The binder covers a mostly helical surface of an MmcQ/YjbR family DNA-binding protein from Campylobacter, where leucines and an isoleucine lie among charged side chains, most of them acidic. The binder is a nanobody of 123 residues. Nothing here is measured at the bench: structures and binding outcomes alike are computed.

Target sequence: MMPVRKRVFSYIEEKFGSQGERIFDKHPEFAVFRHAKNRKWFAVFMRVDGGKLGLKSAHELEILNLKCKPDLAAILRDGDQILPAYHMNKKHWISVNLSSKIAPGQVEDLIDLSFELTR

Starting nanobody: DVQLVESGGGLVQAGGSLRLSCAASGFPLSTAINYWGRQAPGKGREWVSGILPGSGTTYYASSVKGRFTISRDNAKNTLYLQMNNLKPEDTALYYCATYKFAESPYDRSRDYWGQGTQVTVSS

Numbering runs sequentially along each chain and follows no antibody scheme. Every swap is in the binder, and each mutant is built on the reference, the best design so far.

The first mutant is Tyr59→Arg, in CDR2. The tyrosine rests against target Ile75 and Leu76 and hydrogen-bonds to target Gln106. Relative to the reference, this mutant is predicted to bind worse. The nanobody takes a different pose, with the arginine touching target Ile75 and Asp78 and bonding to the backbone of target Arg77. A flexible, charged side chain is probably a poorer cover for this hydrophobic patch than a ring.

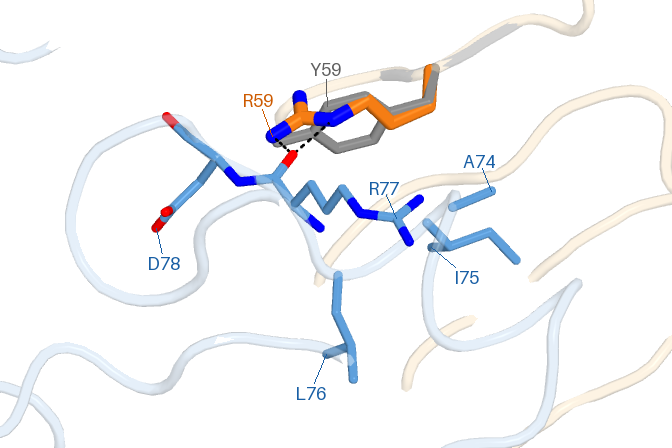
Tyr59→Arg near target Ile75, Arg77 and Asp78, with the old binder laid onto the new pose, the old side chain gray, the new one orange and target residues blue. Dashes in these pictures mark polar contacts in a single prediction; the text counts only contacts that most of the models share.

Gly56→Asp/Phe101→Lys alters two loops. The CDR2 glycine grazes target Asp109, while the CDR3 phenylalanine lies across target Asp112, Leu113 and Glu116. The computed effect on binding is a reduction. The mutant cannot be placed reliably on the target, so its contacts are unknown. Losing the ring, adding an acid near an acidic surface, or both could be responsible.

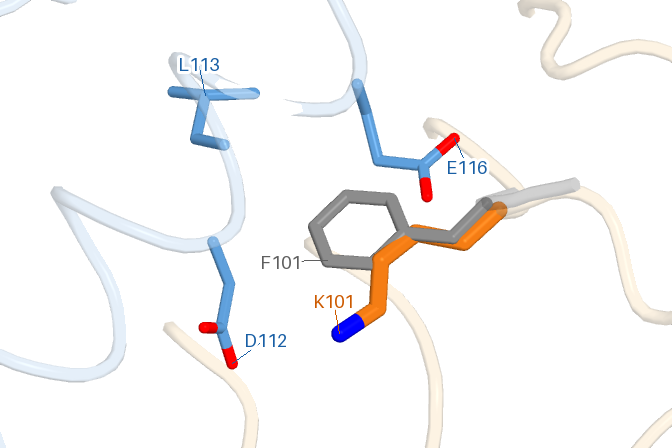
Phe101→Lys with target Asp112, Leu113 and Glu116.

Phe101→Val changes only that ring over target Asp112, Leu113 and Glu116. With this swap, the modelled association deteriorates sharply. No trustworthy pose emerges, but valine is likely too short to span this stretch of helix.

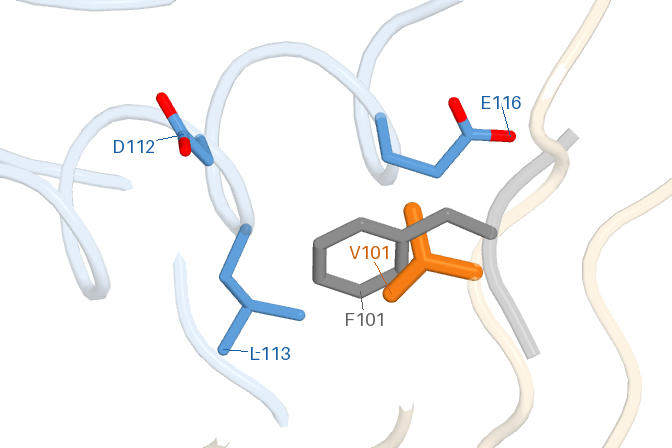
Phe101→Val with target Asp112, Leu113 and Glu116.

Thr57→Leu/Ser109→Leu replaces a CDR2 threonine that touches target Gln106 and a CDR3 serine that hydrogen-bonds to target Glu116. Relative to the reference, the pair greatly weakens the predicted association. The binding geometry is unresolved. Leucine may be too bulky and nonpolar for either site, though the two swaps cannot be judged separately.

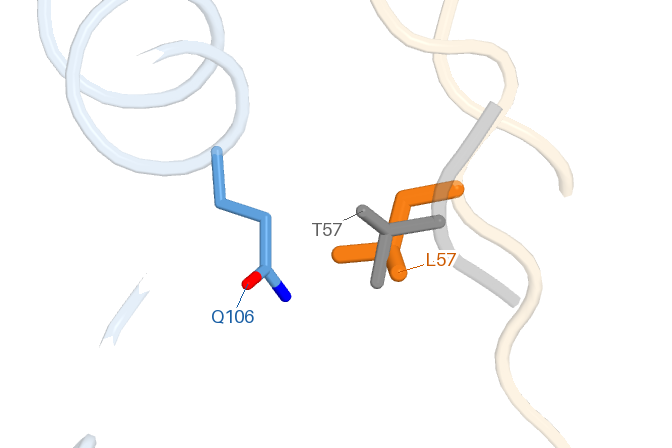
Thr57→Leu beside target Gln106.

Tyr99→Val/Ala102→Trp falls within CDR3, where the tyrosine contacts target Lys69, Leu113 and Leu117 and the alanine meets target Arg119. Placed in the reference, the pair is predicted to be highly unfavorable to binding. There is no dependable pose to inspect. The valine could leave a gap, and the tryptophan could crowd its neighbors.

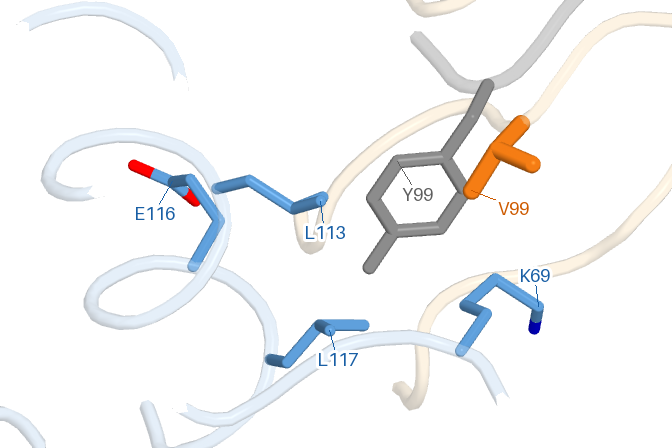
Tyr99→Val, from the double mutant, with target Lys69, Leu113 and Leu117.

Tyr99→Val alone removes the same ring from target Lys69, Leu113 and Leu117. This mutant is expected to bind far worse than the reference, and its placement is again uncertain. The valine is therefore enough for a large loss, probably because it cannot reach across the two leucines. The effect of the earlier tryptophan remains unknown.

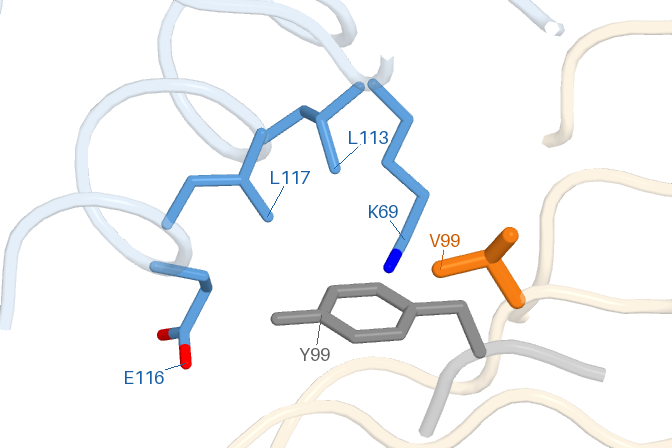
Tyr99→Val as a single swap, with target Lys69, Leu113 and Leu117.

Tyr59→Phe/Tyr99→Phe takes the hydroxyl off two rings, the first touching target Ile75, Leu76 and Gln106, the second target Lys69, Leu113 and Leu117. Judged against the reference, the predicted effect on binding is an improvement. Binder Phe59 gives up the hydrogen bond to target Gln106 and gains contact with target Leu72, while binder Phe99 keeps the tyrosine's partners. The binder's framework Trp47 adds a hydrogen bond to target Asp71. Plain rings may suit these leucine-rich patches better, though neither swap can be credited alone. This mutant becomes the reference.

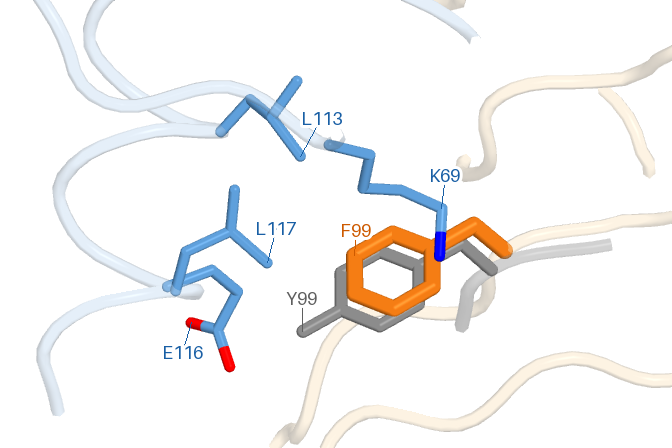
Tyr99→Phe with target Lys69, Leu113 and Leu117.

Gly54→Lys adds a side chain in CDR2, where the glycine backbone hydrogen-bonds to target Asp109. With this swap, the modelled association improves greatly. The backbone bond stays, and the lysine lies against target Glu108, forms a salt bridge with it and hydrogen-bonds to target Tyr11. Binder Ser55 picks up target Gln106, while binder Phe99 loses target Leu117. Pairing with the acidic helix apparently outweighs the like charge of nearby target Lys15. The swap is carried forward.

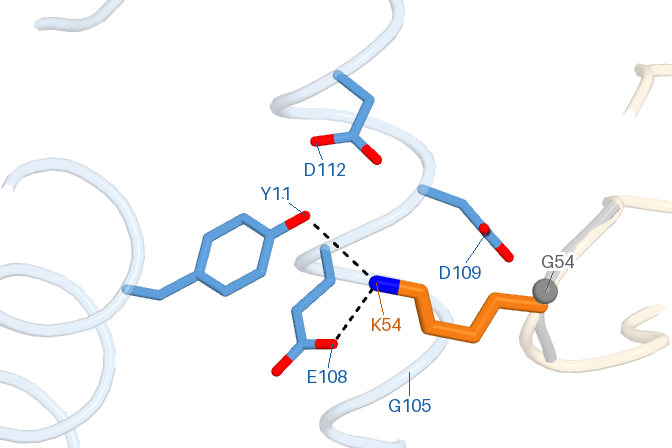
Gly54→Lys with target Tyr11, Glu108 and Asp109.

Ile33→Val/Phe101→Tyr trims a CDR1 residue that touches target Leu113 and adds a hydroxyl to the ring over target Asp112, Leu113 and Glu116. In the reference, the pair is computed to favor binding. The valine only brushes target Leu113, and the tyrosine keeps target Leu113 and Glu116. Binder Phe99 regains target Leu117, and binder Ala102 settles against target Arg119. Binder Lys54 packs less closely on target Glu108 but keeps its salt bridge. CDR3 may be seating better, although the contacts do not show which swap helps. Both join the reference.

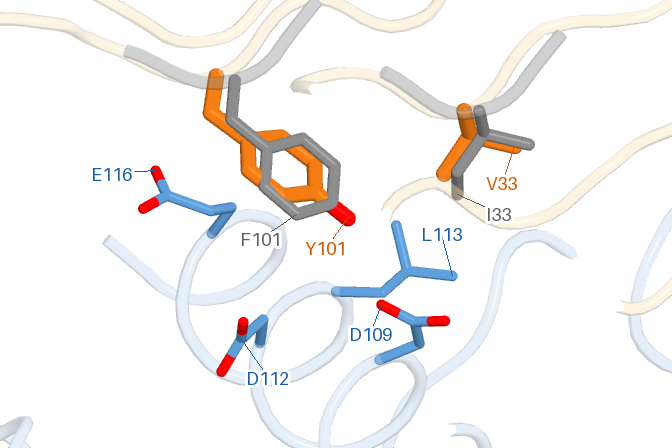
Phe101→Tyr and Ile33→Val with target Asp112, Leu113 and Glu116.

Ser55→Tyr/Ser109→Gly replaces two serines. The first sits against target Gly105 and Gln106 and bonds to target Asp109 through both backbone and side chain, and the second bonds to target Glu116. Relative to the reference, the mutant is predicted to bind worse. The tyrosine reaches target Ala103 and CDR3 gains contacts, but both swapped positions now hydrogen-bond only through backbone. The extra packing seems not to repay the loss of the serine hydroxyls.

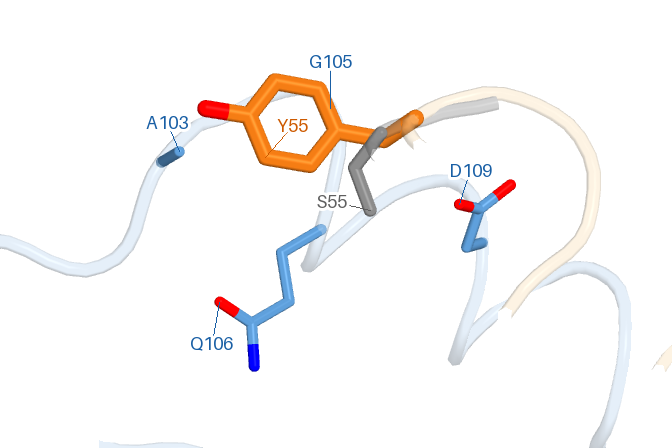
Ser55→Tyr with target Ala103, Gly105, Gln106 and Asp109.

Asp111→Pro replaces the CDR3 residue that forms a salt bridge with target Lys69. The computed effect on binding is a large reduction. Proline hardly reaches the lysine, binder Phe99 comes away from target Leu113 and Leu117, and binder Ser55 loses target Gln106. The salt bridge may anchor the loop, or proline may distort its backbone, and this swap cannot distinguish the two.

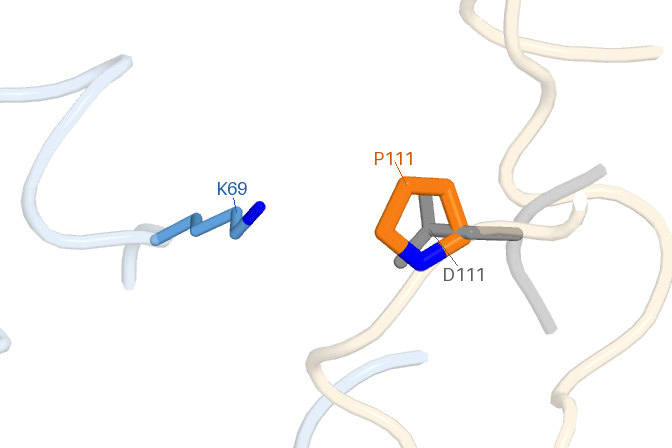
Asp111→Pro beside target Lys69.

Ser55→Gln/Gly56→Lys changes the CDR2 serine that bonds to target Asp109 and the glycine that skims the same residue. With these swaps, the predicted association deteriorates. Glutamine touches target Ala103, Gly105 and Gln106 but keeps only the backbone bond to target Asp109, and the new lysine makes almost no contact. Binder Lys54 gains a salt bridge to target Asp112, evidently not enough to compensate. As with tyrosine at position 55, the missing serine hydrogen bond is a plausible cause.

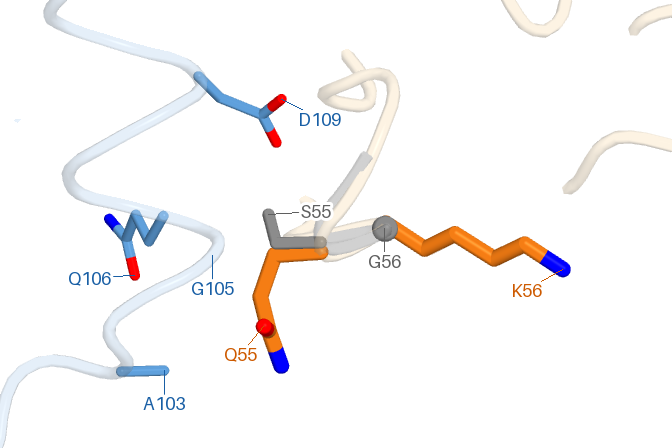
Ser55→Gln and Gly56→Lys with target Gly105, Gln106 and Asp109.

Leu52→Ile/Phe99→Val alters a CDR2 leucine resting on target Asp109 and Leu110, along with the ring on target Leu113 and Leu117. Relative to the reference, the pair severely weakens the modelled association. No reliable pose is found. Valine at position 99 already carries a large penalty by itself in the starting design, so this says little about the isoleucine.

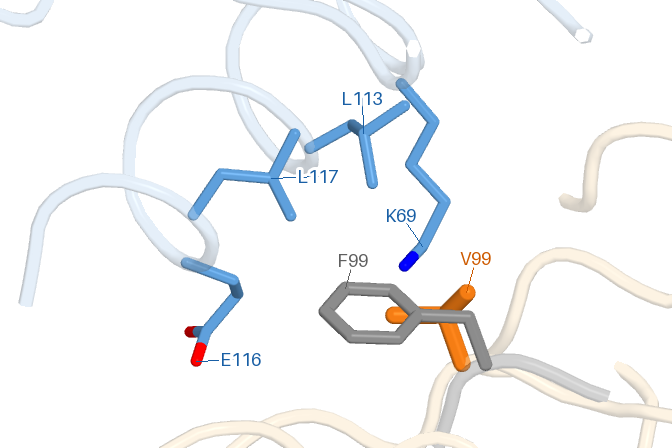
Phe99→Val with target Lys69, Leu113 and Leu117.

Pro53→Glu/Tyr101→Pro replaces a CDR2 proline lying against target Asp109 and the ring covering target Leu113 and Glu116. Placed in the reference, the pair is predicted to be very unfavorable to binding. The glutamate sits close to the like charges of target Asp109 and Asp112, and the new proline touches only target Glu116. Repulsion and an uncovered leucine probably both contribute, despite a new salt bridge from binder Lys54 to target Asp112.

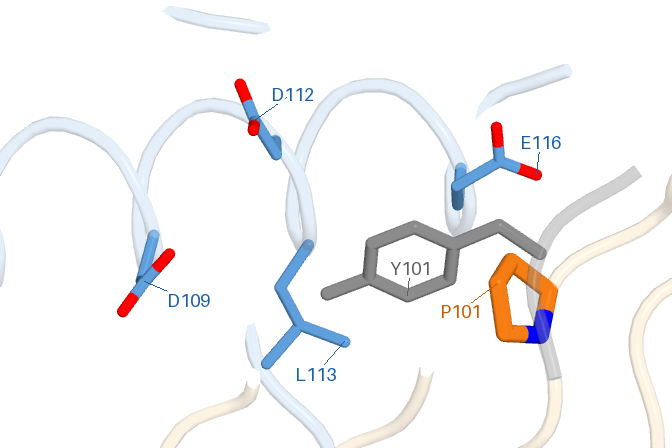
Tyr101→Pro with target Asp112, Leu113 and Glu116.

Pro53→Asn/Gly56→Arg involves two neighbors of target Asp109, the proline pressed against it and the glycine at its edge. This mutant is expected to bind worse than the reference. Neither new side chain does more than graze the aspartate, although binder Lys54 again pairs with target Asp112. Proline may be holding the CDR2 turn in shape, and a positive charge at position 56 finds no partner.

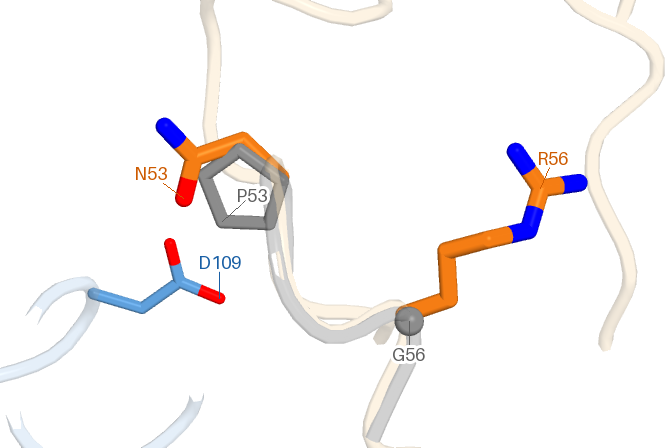
Pro53→Asn and Gly56→Arg beside target Asp109.

Pro53→Gln/Lys54→Gly replaces that same proline and the lysine that pairs with target Glu108 and bonds through its backbone to target Asp109. Judged against the reference, the computed effect on binding is a large reduction. Glutamine hydrogen-bonds to the backbone of target Asp109, but the glycine makes neither of the lysine's interactions. Contacts shift elsewhere too, with binder Trp47 leaving target Leu72. Given the earlier gain from Gly54→Lys alone, reversing it likely explains much of the loss.

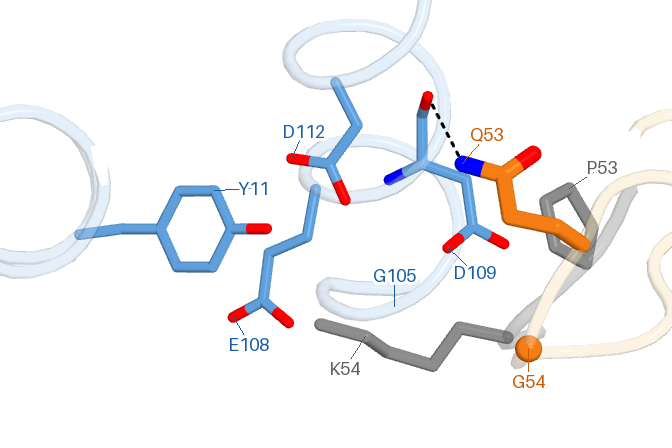
Lys54→Gly and Pro53→Gln with target Tyr11, Glu108 and Asp109.

The best design overall carries Ile33→Val/Gly54→Lys/Tyr59→Phe/Tyr99→Phe/Phe101→Tyr. It is predicted to bind far better than the starting nanobody, and its interface is modelled with confidence.

Final nanobody: DVQLVESGGGLVQAGGSLRLSCAASGFPLSTAVNYWGRQAPGKGREWVSGILPKSGTTFYASSVKGRFTISRDNAKNTLYLQMNNLKPEDTALYYCATFKYAESPYDRSRDYWGQGTQVTVSS

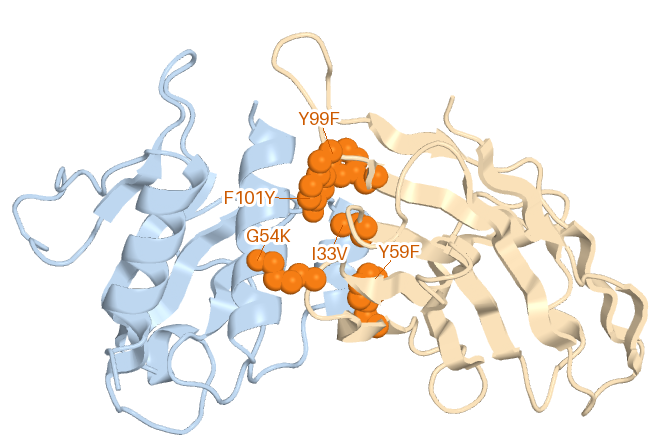
The whole final complex, with the target pale blue, the binder pale orange and the side chains that differ from the start as orange spheres.

Against this target, the predictions favor aromatic rings on the hydrophobic patches. Binder Trp47 and Phe59 together cover target Leu72, Ile75 and Leu76, while binder Phe99 and Tyr101 cover target Leu113 and Leu117. Around these rings they favor well-placed opposite charges: binder Lys54 at target Glu108, the clearest single gain, and binder Asp111 at target Lys69.

The preferred design also keeps small hydrogen-bonding side chains facing acids, with binder Ser55 at target Asp109 and binder Ser109 at target Glu116, and it retains binder Pro53 and Thr57. The evidence for these four comes only from paired swaps.

The predictions argue most directly against valine at binder position 99 or 101, arginine at 59 and proline at 111. Less directly, they discourage acids in CDR2 near target Asp109 and larger residues in place of the serines. Positive charge appears to help where it reaches an acidic partner without displacing a ring, as it does at binder position 54.